# Nanobody mutations against a HicB-like antitoxin domain protein

The surface covered by the binder brings together the target's N-terminal loop, neighbouring strands and one side of a helix, and it mixes acidic side chains with aromatic and aliphatic ones. The target is a Vibrionaceae protein containing a HicB-like antitoxin domain, and the binder is a nanobody of 119 residues.

Target sequence: MIYWTEIEEPYKGFTIYIDENPDAYRGGFEFCISNGTTILEQGLTADLESAFSTAQKWVDDYLIIPQFD

Starting nanobody: EVQLVESGGGLVQPGGSLRLSCAASGRTSLTYAMGWFRQAPGQEREFVALISIFTGRTDYSDSAKGRFTISRDNAKNTVYLQMNSLKPEDTGVYFCAAAALIGGSTVYWGQGTQVTVSS

Predicted structure:
């Protein structure tokens, strides 16, 4: 039950991972965005909903902007 | 510290319909998924349906696809399971479950509601 024991959300061909900030004093949530082989971006937000929306916006912007390998 | 209360179970004839409800309370802002499991006597609890709270993405077991629909009312912190074309093998206790990021990923369970499909 992968969806019940961790946040691993598919979004437009990417996977968004979300967990609590490892630094418990600072709180908040960490998101990571993967293309299946590489973590392309990560960041921190104050609340869980923002972690989802911020990660999705990053993916949306990434898909619009020309990519170089 | 998420509490879940199910309702809507009952006795129904084969081919009938039921709508289950699950109301969540407590720290619901940290809940990222809700859904339904069921357990028939002598069987292990099995997944039925889920909805991702912040994305709305849904997923279903093979036995539920095409007959059951999970939905959510954001204003009420409530999820629903619409069960159509019910069969005797759908008989069991239906449990609401919620996954929340409270000290890591934690699953909370409701008390269960009995669904009986019989002639």
């Amino acid at each position: 039950m992968i969806y019940w024991t961790e946040i691993e959300e598919p979004y437009k061909g990417f996977t968004i991972y979300i967990d609590e900030n490892p630094d418990a004093y600072r709180g908040g949530f960490e998101f990571c965005i993967s293309n299946g082989t590489t973590i392309l971006e990560q960041g921190l937000t104050a609340d869980l909903e923002s972690a989802f929306s911020t990660a999705q916006k990053w993916v949306d912007d990434y898909l619009i902007i020309p990519q170089f390998d | 510290e998420v509490q879940l209360v199910e309702s809507g179970g009952g006795l129904v004839q084969p081919g009938g319909s039921l709508r289950l409800s699950c109301a969540a309370s407590g720290r619901t802002s940290l809940t990222y998924a809700m859904g339904w499991f069921r357990q028939a006597p002598g069987q292990e609890r099995e997944f039925v349906a889920l909805i991702s709270i912040f994305t709305g993405r849904t997923d279903y077991s093979d036995s539920a696809k095409g007959r059951f629909t999970i939905s959510r009312d954001n204003a009420k912190n409530t999820v629903y399971l619409q069960m159509n074309s019910l069969k005797p093998e759908d008989t069991g206790v239906y449990f609401c479950a919620a996954a929340a990021l409270i000290g890591g990923s934690t699953v909370y369970w409701g008390q269960g509601t009995q669904v009986t499909v019989s002639s």

All structures and binding effects described here are computed predictions, not laboratory measurements. Each trial mutates the parent sequence, meaning the best design so far. Numbering runs sequentially along each chain rather than following an antibody scheme, and residues belong to the binder unless marked as the target's. CDR1, CDR2 and CDR3 are the nanobody's variable loops.

Trial 1. The mutation is Gly103 to Trp in CDR3. The starting design cannot be placed reliably on the target, so the glycine has no assignable contacts. Predicted binding is weaker, and the parent sequence stays. The variant has no reliable placement either, which leaves the result structurally unexplained.

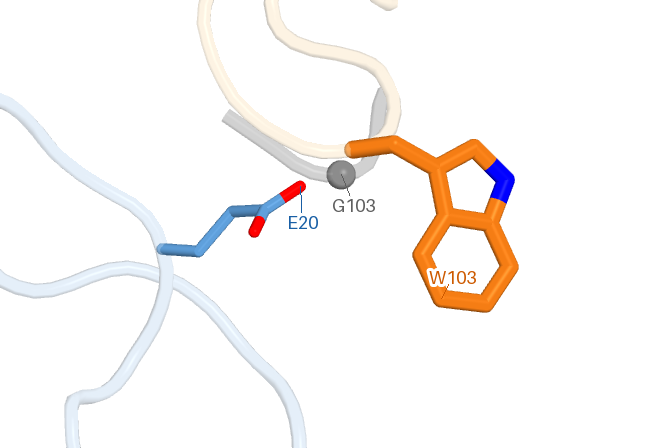
Gly103 to Trp near target Glu20, with the old side chain in gray, the new one in orange and the target in blue. Only one of the repeated predictions is pictured each time, with dashes for its possible hydrogen bonds; the text goes by what most predictions agree on, which may be fewer bonds.

Trial 2. Thr31 to Val in CDR1, Leu50 to Met in CDR2 and Ser105 to Asn in CDR3 are made together, again with no known contacts for the old residues. Predicted binding is stronger, and all three are carried forward. The nanobody now takes a defined position, with Met50 against target Trp4 and Asn105 against target Thr5, while Val31 has no consistent partner. Flexible methionine may fit the indole ring better than branched leucine, but no single mutation can be credited.

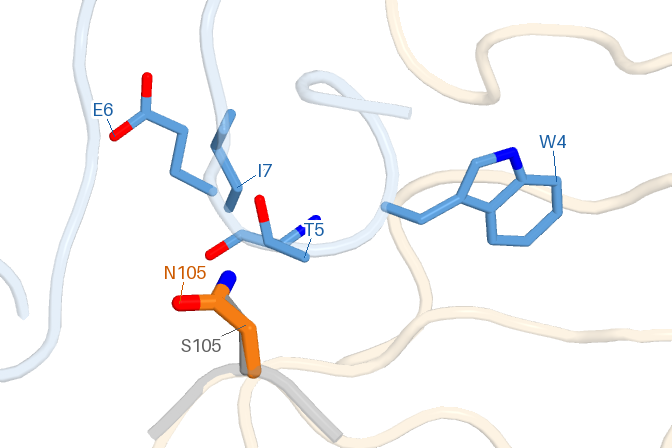
Ser105 to Asn with target Trp4, Thr5, Glu6 and Ile7.

Trial 3. Phe54 to Ile replaces a CDR2 ring that touches target Ile7, Glu9, Ile18, Leu48 and Phe52. The variant is predicted to bind more weakly and is dropped. Its position on the target is uncertain. Isoleucine is still hydrophobic, but it probably cannot span this largely nonpolar patch as a flat ring does.

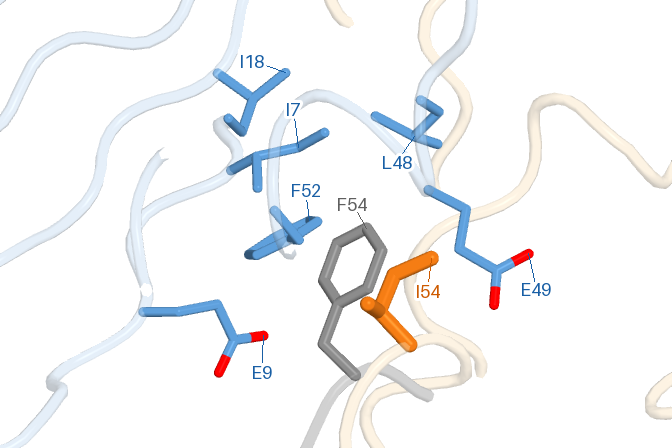
Phe54 to Ile with target Ile7, Glu9, Ile18, Leu48, Glu49 and Phe52.

Trial 4. This trial combines Met50 to Leu, Ser52 to Ala and Gly103 to Arg. In CDR2, Met50 rests on target Trp4 and Ser52 hydrogen bonds to target Glu9, while the Gly103 backbone bonds to target Glu20. Predicted binding weakens, so none is kept. No dependable complex emerges. Alanine lacks the bonding hydroxyl and leucine may fit the tryptophan less well, but the three effects cannot be separated.

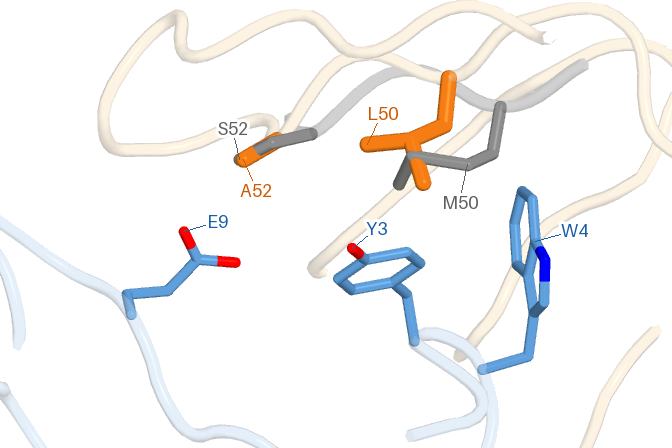
Met50 to Leu and Ser52 to Ala with target Tyr3, Trp4 and Glu9.

Trial 5. Tyr32 to Phe alters a CDR1 residue that lies against target Ile7 and hydrogen bonds to the backbone of target Trp4. The result is weaker predicted binding, and tyrosine stays. The variant's contacts cannot be read with confidence. Since only the hydroxyl is removed, its hydrogen bond probably helps hold a ring of this size in place.

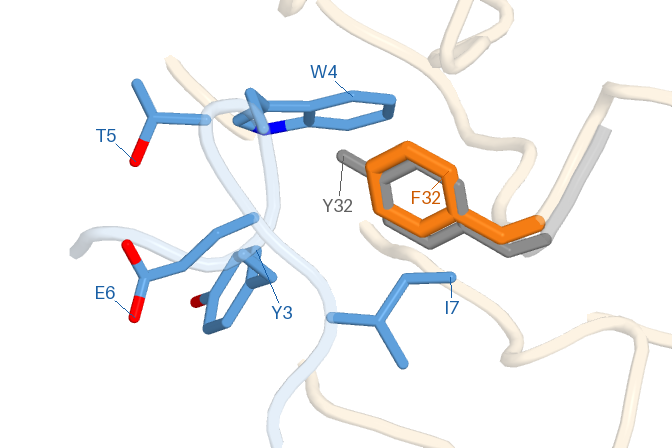
Tyr32 to Phe with target Tyr3 through Ile7.

Trial 6. Tyr32 to Ile puts an aliphatic side chain at the same position, beside target Trp4 and Ile7. Predicted binding is much weaker, and the mutation is discarded. There is no trustworthy binding mode. Isoleucine gives up both hydroxyl and ring, and its larger penalty compared with phenylalanine suggests that the aromatic surface matters in itself.

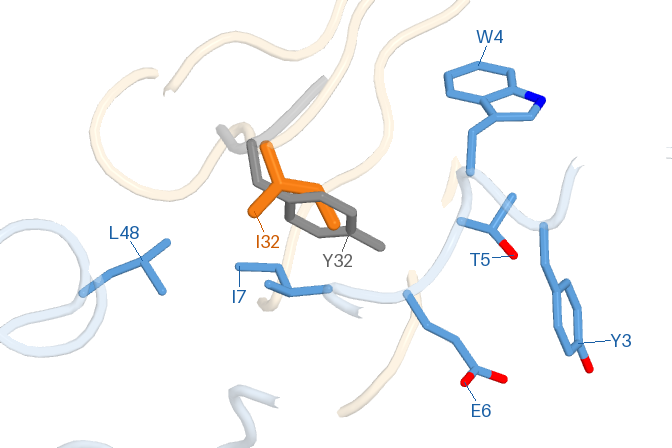
Tyr32 to Ile with target Tyr3 through Ile7 and Leu48.

Trial 7. Ser29 to Asn changes a CDR1 residue that only grazes target Leu48. Binding is predicted to be stronger, and Asn29 joins the parent sequence. Its own contact is just as marginal, but others shift. Tyr32 gains target Phe52, Thr55 gains target Glu9, Phe54 trades target Glu9 and Ile18 for target Glu49, and Leu101 leaves target Ile7. The benefit may therefore be indirect, arising from how the loops sit against the helix.

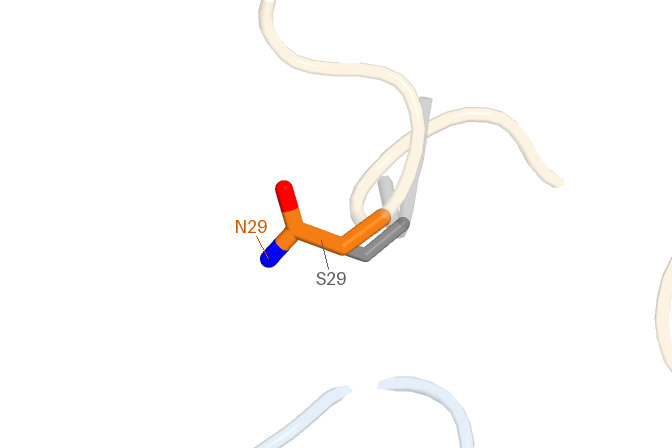
Ser29 to Asn, with no target residue near enough to be drawn.

Trial 8. Ala97 to Pro, Ala99 to Glu and Val107 to Ile change three CDR3 residues that all touch target Trp4. Predicted binding becomes much weaker, and the set is dropped. The nanobody has no settled position. A charge beside the indole, extra bulk or proline's backbone constraint could each disturb the pocket around that ring.

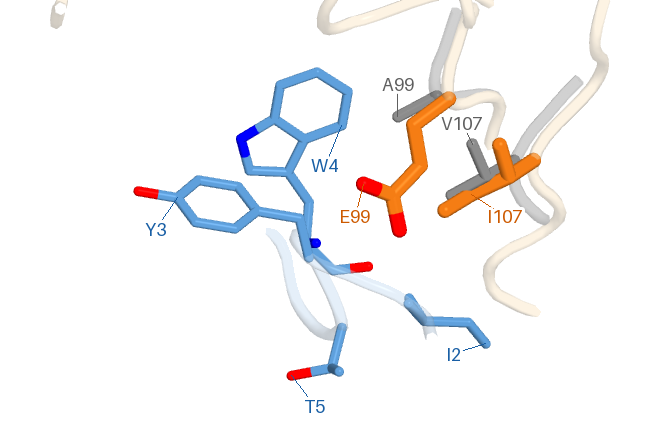
Ala99 to Glu and Val107 to Ile with target Ile2, Tyr3, Trp4 and Thr5.

Trial 9. Gly104 to His adds a side chain where the CDR3 backbone hydrogen bonds to target Glu20. The prediction is weaker binding, so glycine remains. New contacts cannot be assigned. Glycine plausibly permits a turn or close approach that presents the backbone to the carboxylate.

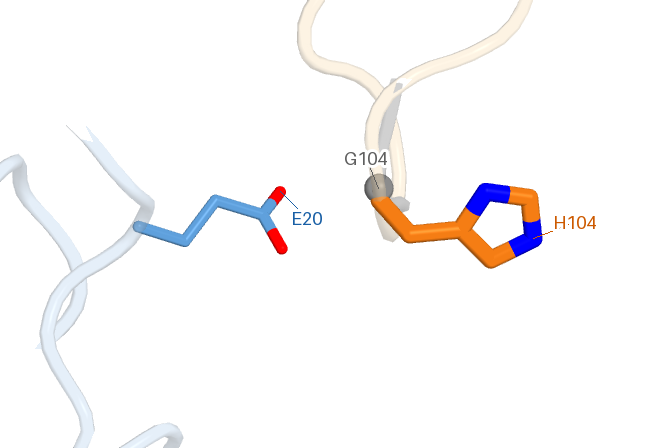
Gly104 to His with target Glu20.

Trial 10. Tyr32 to Phe is combined with Ile102 to Met and Asn105 to Met. Tyr32 contacts target Tyr3, Ile7 and Phe52 and bonds to the target Trp4 backbone, Ile102 brushes target Glu20, and Asn105 meets target Thr5. Predicted binding is weaker, and the parent sequence is unchanged. The modelled complex is unreliable. Phe32 alone is unfavorable in trial 5 and may account for this, leaving the methionines' effects unknown.

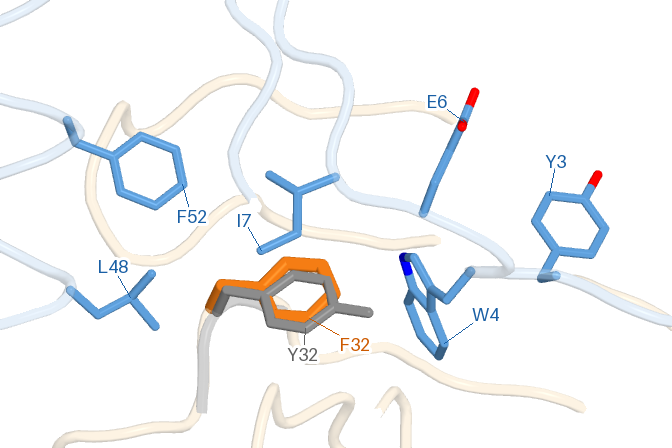
Tyr32 to Phe with target Tyr3, Trp4, Glu6, Ile7, Leu48 and Phe52.

Trial 11. Gly104 to Arg places a positive charge on a residue whose backbone bonds to target Glu20. Much weaker binding is predicted, and the mutation is not kept. No clear placement results. As with histidine, the likely cost is the loss of glycine's backbone freedom, which a nearby opposite charge apparently does not repay.

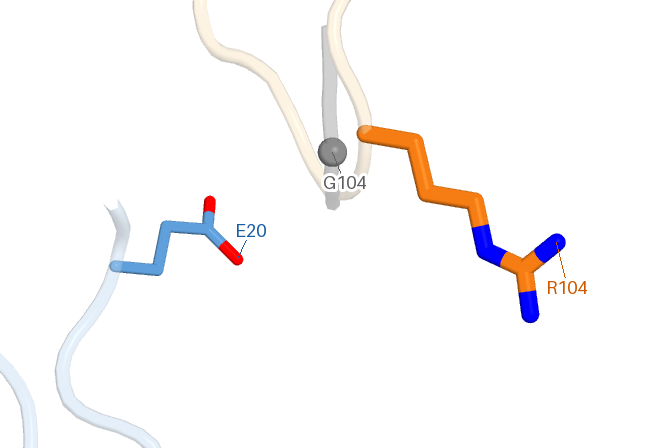
Gly104 to Arg with target Glu20.

Trial 12. Asn29 to Tyr comes with Phe54 to Asn. Asn29 skims target Leu48, while Phe54 lies across target Leu48, Glu49 and Phe52 on the helix. The pair makes predicted binding much weaker and is set aside. Its interface is undefined. Replacing a hydrophobic ring with a small amide is the likelier cause, given trial 3, although the mutations are not tested apart.

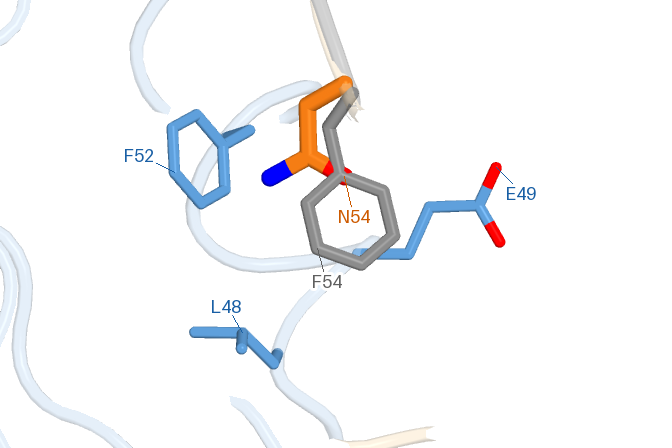
Phe54 to Asn, overlaid on the earlier design's pose, with target Leu48, Glu49 and Phe52.

Trial 13. Phe54 to Trp enlarges the ring that meets target Leu48, Glu49 and Phe52. Predicted binding is much weaker, so phenylalanine stays. The variant cannot be positioned with confidence. Taken with the isoleucine and asparagine variants, this suggests a site that selects for shape as well as hydrophobicity, where an indole may be too large.

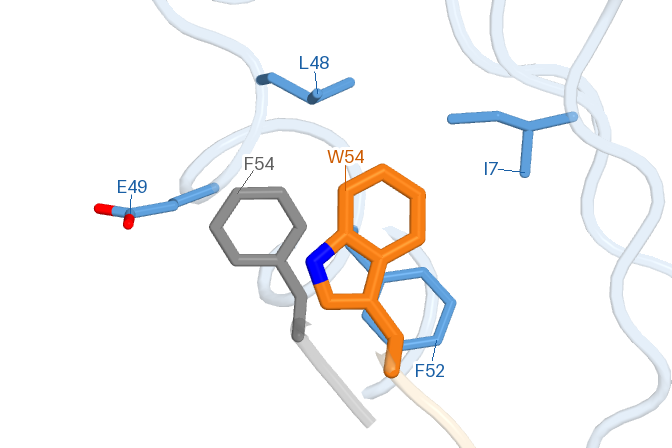
Phe54 to Trp with target Ile7, Leu48, Glu49 and Phe52.

Trial 14. Tyr32 to Trp enlarges the ring that meets target Tyr3, Ile7 and Phe52 and bonds to the target Trp4 backbone. Predicted binding is much stronger, and Trp32 is carried forward. It contacts target Trp4, Glu6, Ile7 and Phe52. Elsewhere Ala33 reaches target Trp4, and framework residues Phe37 and Arg45 reach target Tyr3 and Met1, respectively. The broad indole seems to more than replace the lost hydrogen bond, perhaps by seating the target's N-terminal loop more snugly against the nanobody.

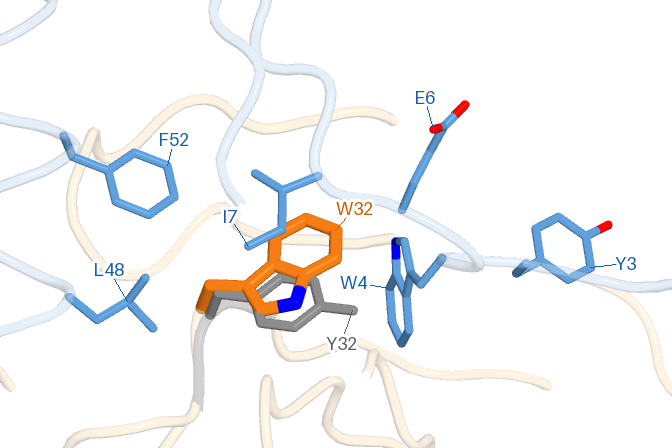
Tyr32 to Trp with target Tyr3, Trp4, Glu6, Ile7, Leu48 and Phe52.

Trial 15. Ser52 to Gly changes the CDR2 residue that hydrogen bonds to target Glu9. Predicted binding is about the same, and the parent sequence is retained. Gly52 makes no lasting contact, and Arg45 leaves target Met1. Neither the serine's bond nor that peripheral contact appears to contribute much here.

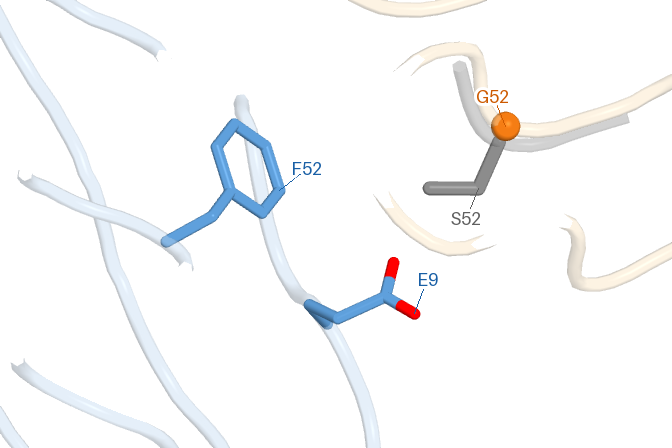
Ser52 to Gly with target Glu9 and Phe52.

Trial 16. Ser52 to Asn is paired with Ala97 to Gly. The serine bonds to target Glu9, and the alanine touches target Trp4. Together they give stronger predicted binding, and both are adopted. Asn52 both hydrogen bonds to target Glu9 and lies against it, and Arg57 replaces Thr55 in packing against that glutamate. Gly97 hardly reaches target Trp4, Trp32 loses target Glu6, and Arg45 loses target Met1. A closer fit around the glutamate may explain the gain, though Gly97 could also contribute.

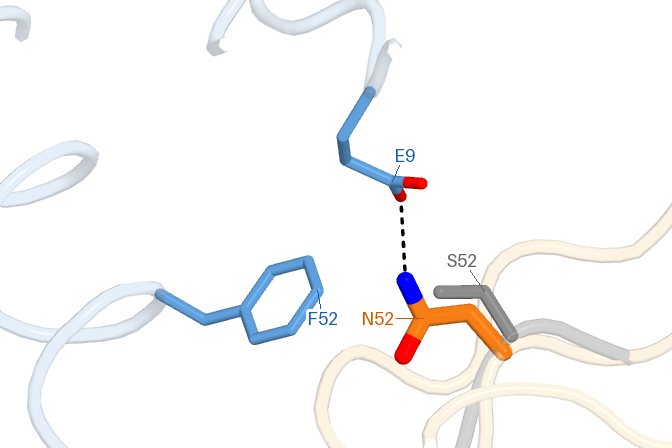
Ser52 to Asn with target Glu9 and Phe52.

Trial 17. The mutations are Trp32 to Tyr, Gly103 to Arg and Asn105 to Pro. Trp32 contacts target Trp4, Ile7 and Phe52, and the Gly103 backbone bonds to target Glu20. Asn105 touches target Thr5 and Glu6 and bonds to that threonine's backbone. Predicted binding is much weaker, and all three are dropped. Tyr32 meets target Ile7, Leu48 and Phe52 but not Trp4, and Pro105 touches target Thr5 without a hydrogen bond. Arg103 preserves the backbone bond, and Thr55 again leans on target Glu9. A looser hold on the N-terminal loop through positions 32 and 105 is the likely cause.

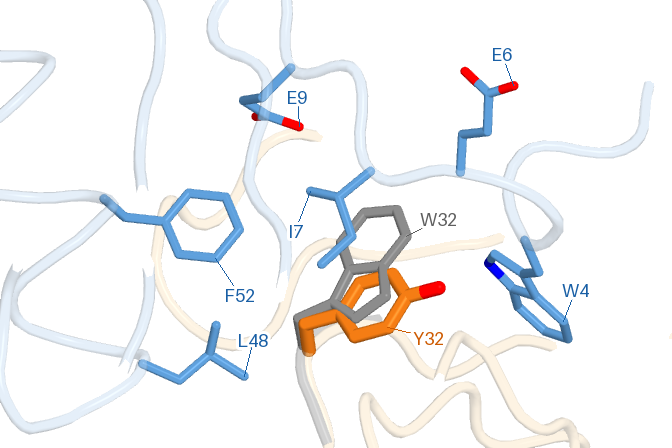
Trp32 to Tyr with target Trp4, Glu6, Ile7, Glu9, Leu48 and Phe52.

Trial 18. Asn29 to Tyr and Gly104 to Arg alter a glancing contact with target Leu48 and a backbone bond to target Glu20, respectively. The variant is predicted to bind more weakly and is not kept. Tyr29 still only grazes the leucine, while Arg104 loses the bond and finds no steady partner. That loss probably drives the result, in line with trials 9 and 11.

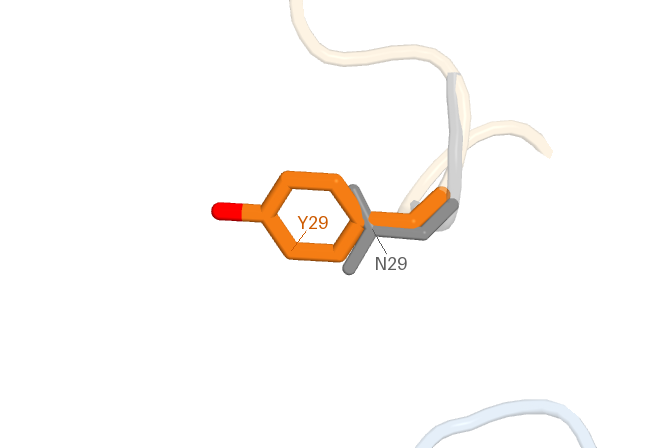
Asn29 to Tyr, with no target residue close enough to be shown.

Trial 19. Arg57 to Gln in CDR2 accompanies Gly103 to Ile. Arg57 lies along target Glu9 and Pro10 and forms a salt bridge with the glutamate, while the Gly103 backbone bonds to target Glu20. Predicted binding is much weaker, and the parent sequence stands. No credible placement remains. Neutral glutamine cannot form the salt bridge, and branched isoleucine may strain the CDR3 turn, so either or both could be responsible.

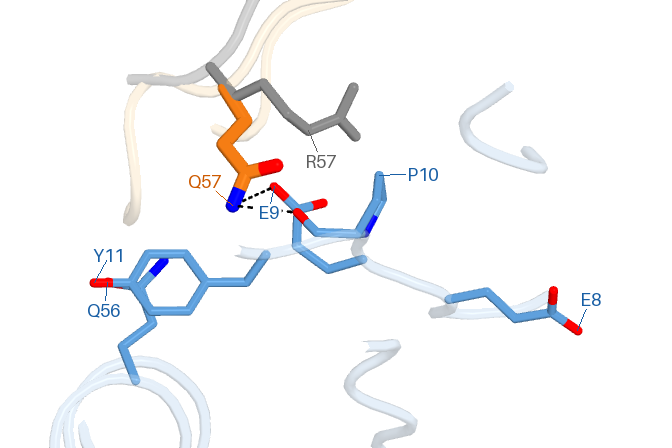
Arg57 to Gln with target Glu8, Glu9, Pro10, Tyr11 and Gln56.

The best design overall comes from trial 16. It carries Ser29 to Asn, Thr31 to Val, Tyr32 to Trp, Leu50 to Met, Ser52 to Asn, Ala97 to Gly and Ser105 to Asn. Its predicted binding is much stronger than that of the starting design, and its interface is modelled with confidence.

Final nanobody: EVQLVESGGGLVQPGGSLRLSCAASGRTNLVWAMGWFRQAPGQEREFVAMINIFTGRTDYSDSAKGRFTISRDNAKNTVYLQMNSLKPEDTGVYFCGAAALIGGNTVYWGQGTQVTVSS

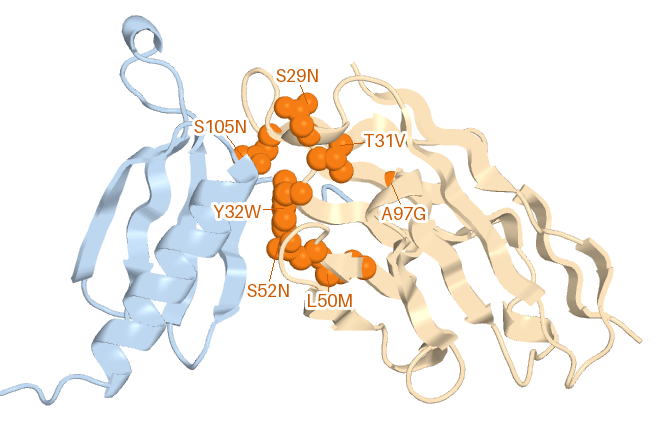
The whole final complex, with the target in pale blue, the binder in pale orange and side chains that differ from the start as orange spheres.

The predictions favor a binder that surrounds target Trp4 with nonpolar side chains, here Trp32, Ala33, Phe37, Met50, Ala99 and Val107, while framework Phe37 and Phe47 cover target Tyr3. Ring size is specific to each position. Tryptophan is the best residue tried at 32, where it bridges the target's loop and helix, whereas phenylalanine is best at 54, against target Leu48, Glu49 and Phe52. Leu30 and Leu101 extend the hydrophobic contact to target Phe29, though neither is varied.

The favored polar contacts are Asn52, Thr55 and a positively charged Arg57 around target Glu9, Asn105 bonded to the target Thr5 backbone, and the backbones of Gly103 and Gly104 facing target Glu20. The predictions argue against bulky residues at those glycines, especially 104, against an aliphatic residue at 32, and against shrinking or enlarging Phe54. With less certainty, because the mutations come in groups, they also discourage removing the charge at 57 or bringing charge or proline into the pocket for target Trp4.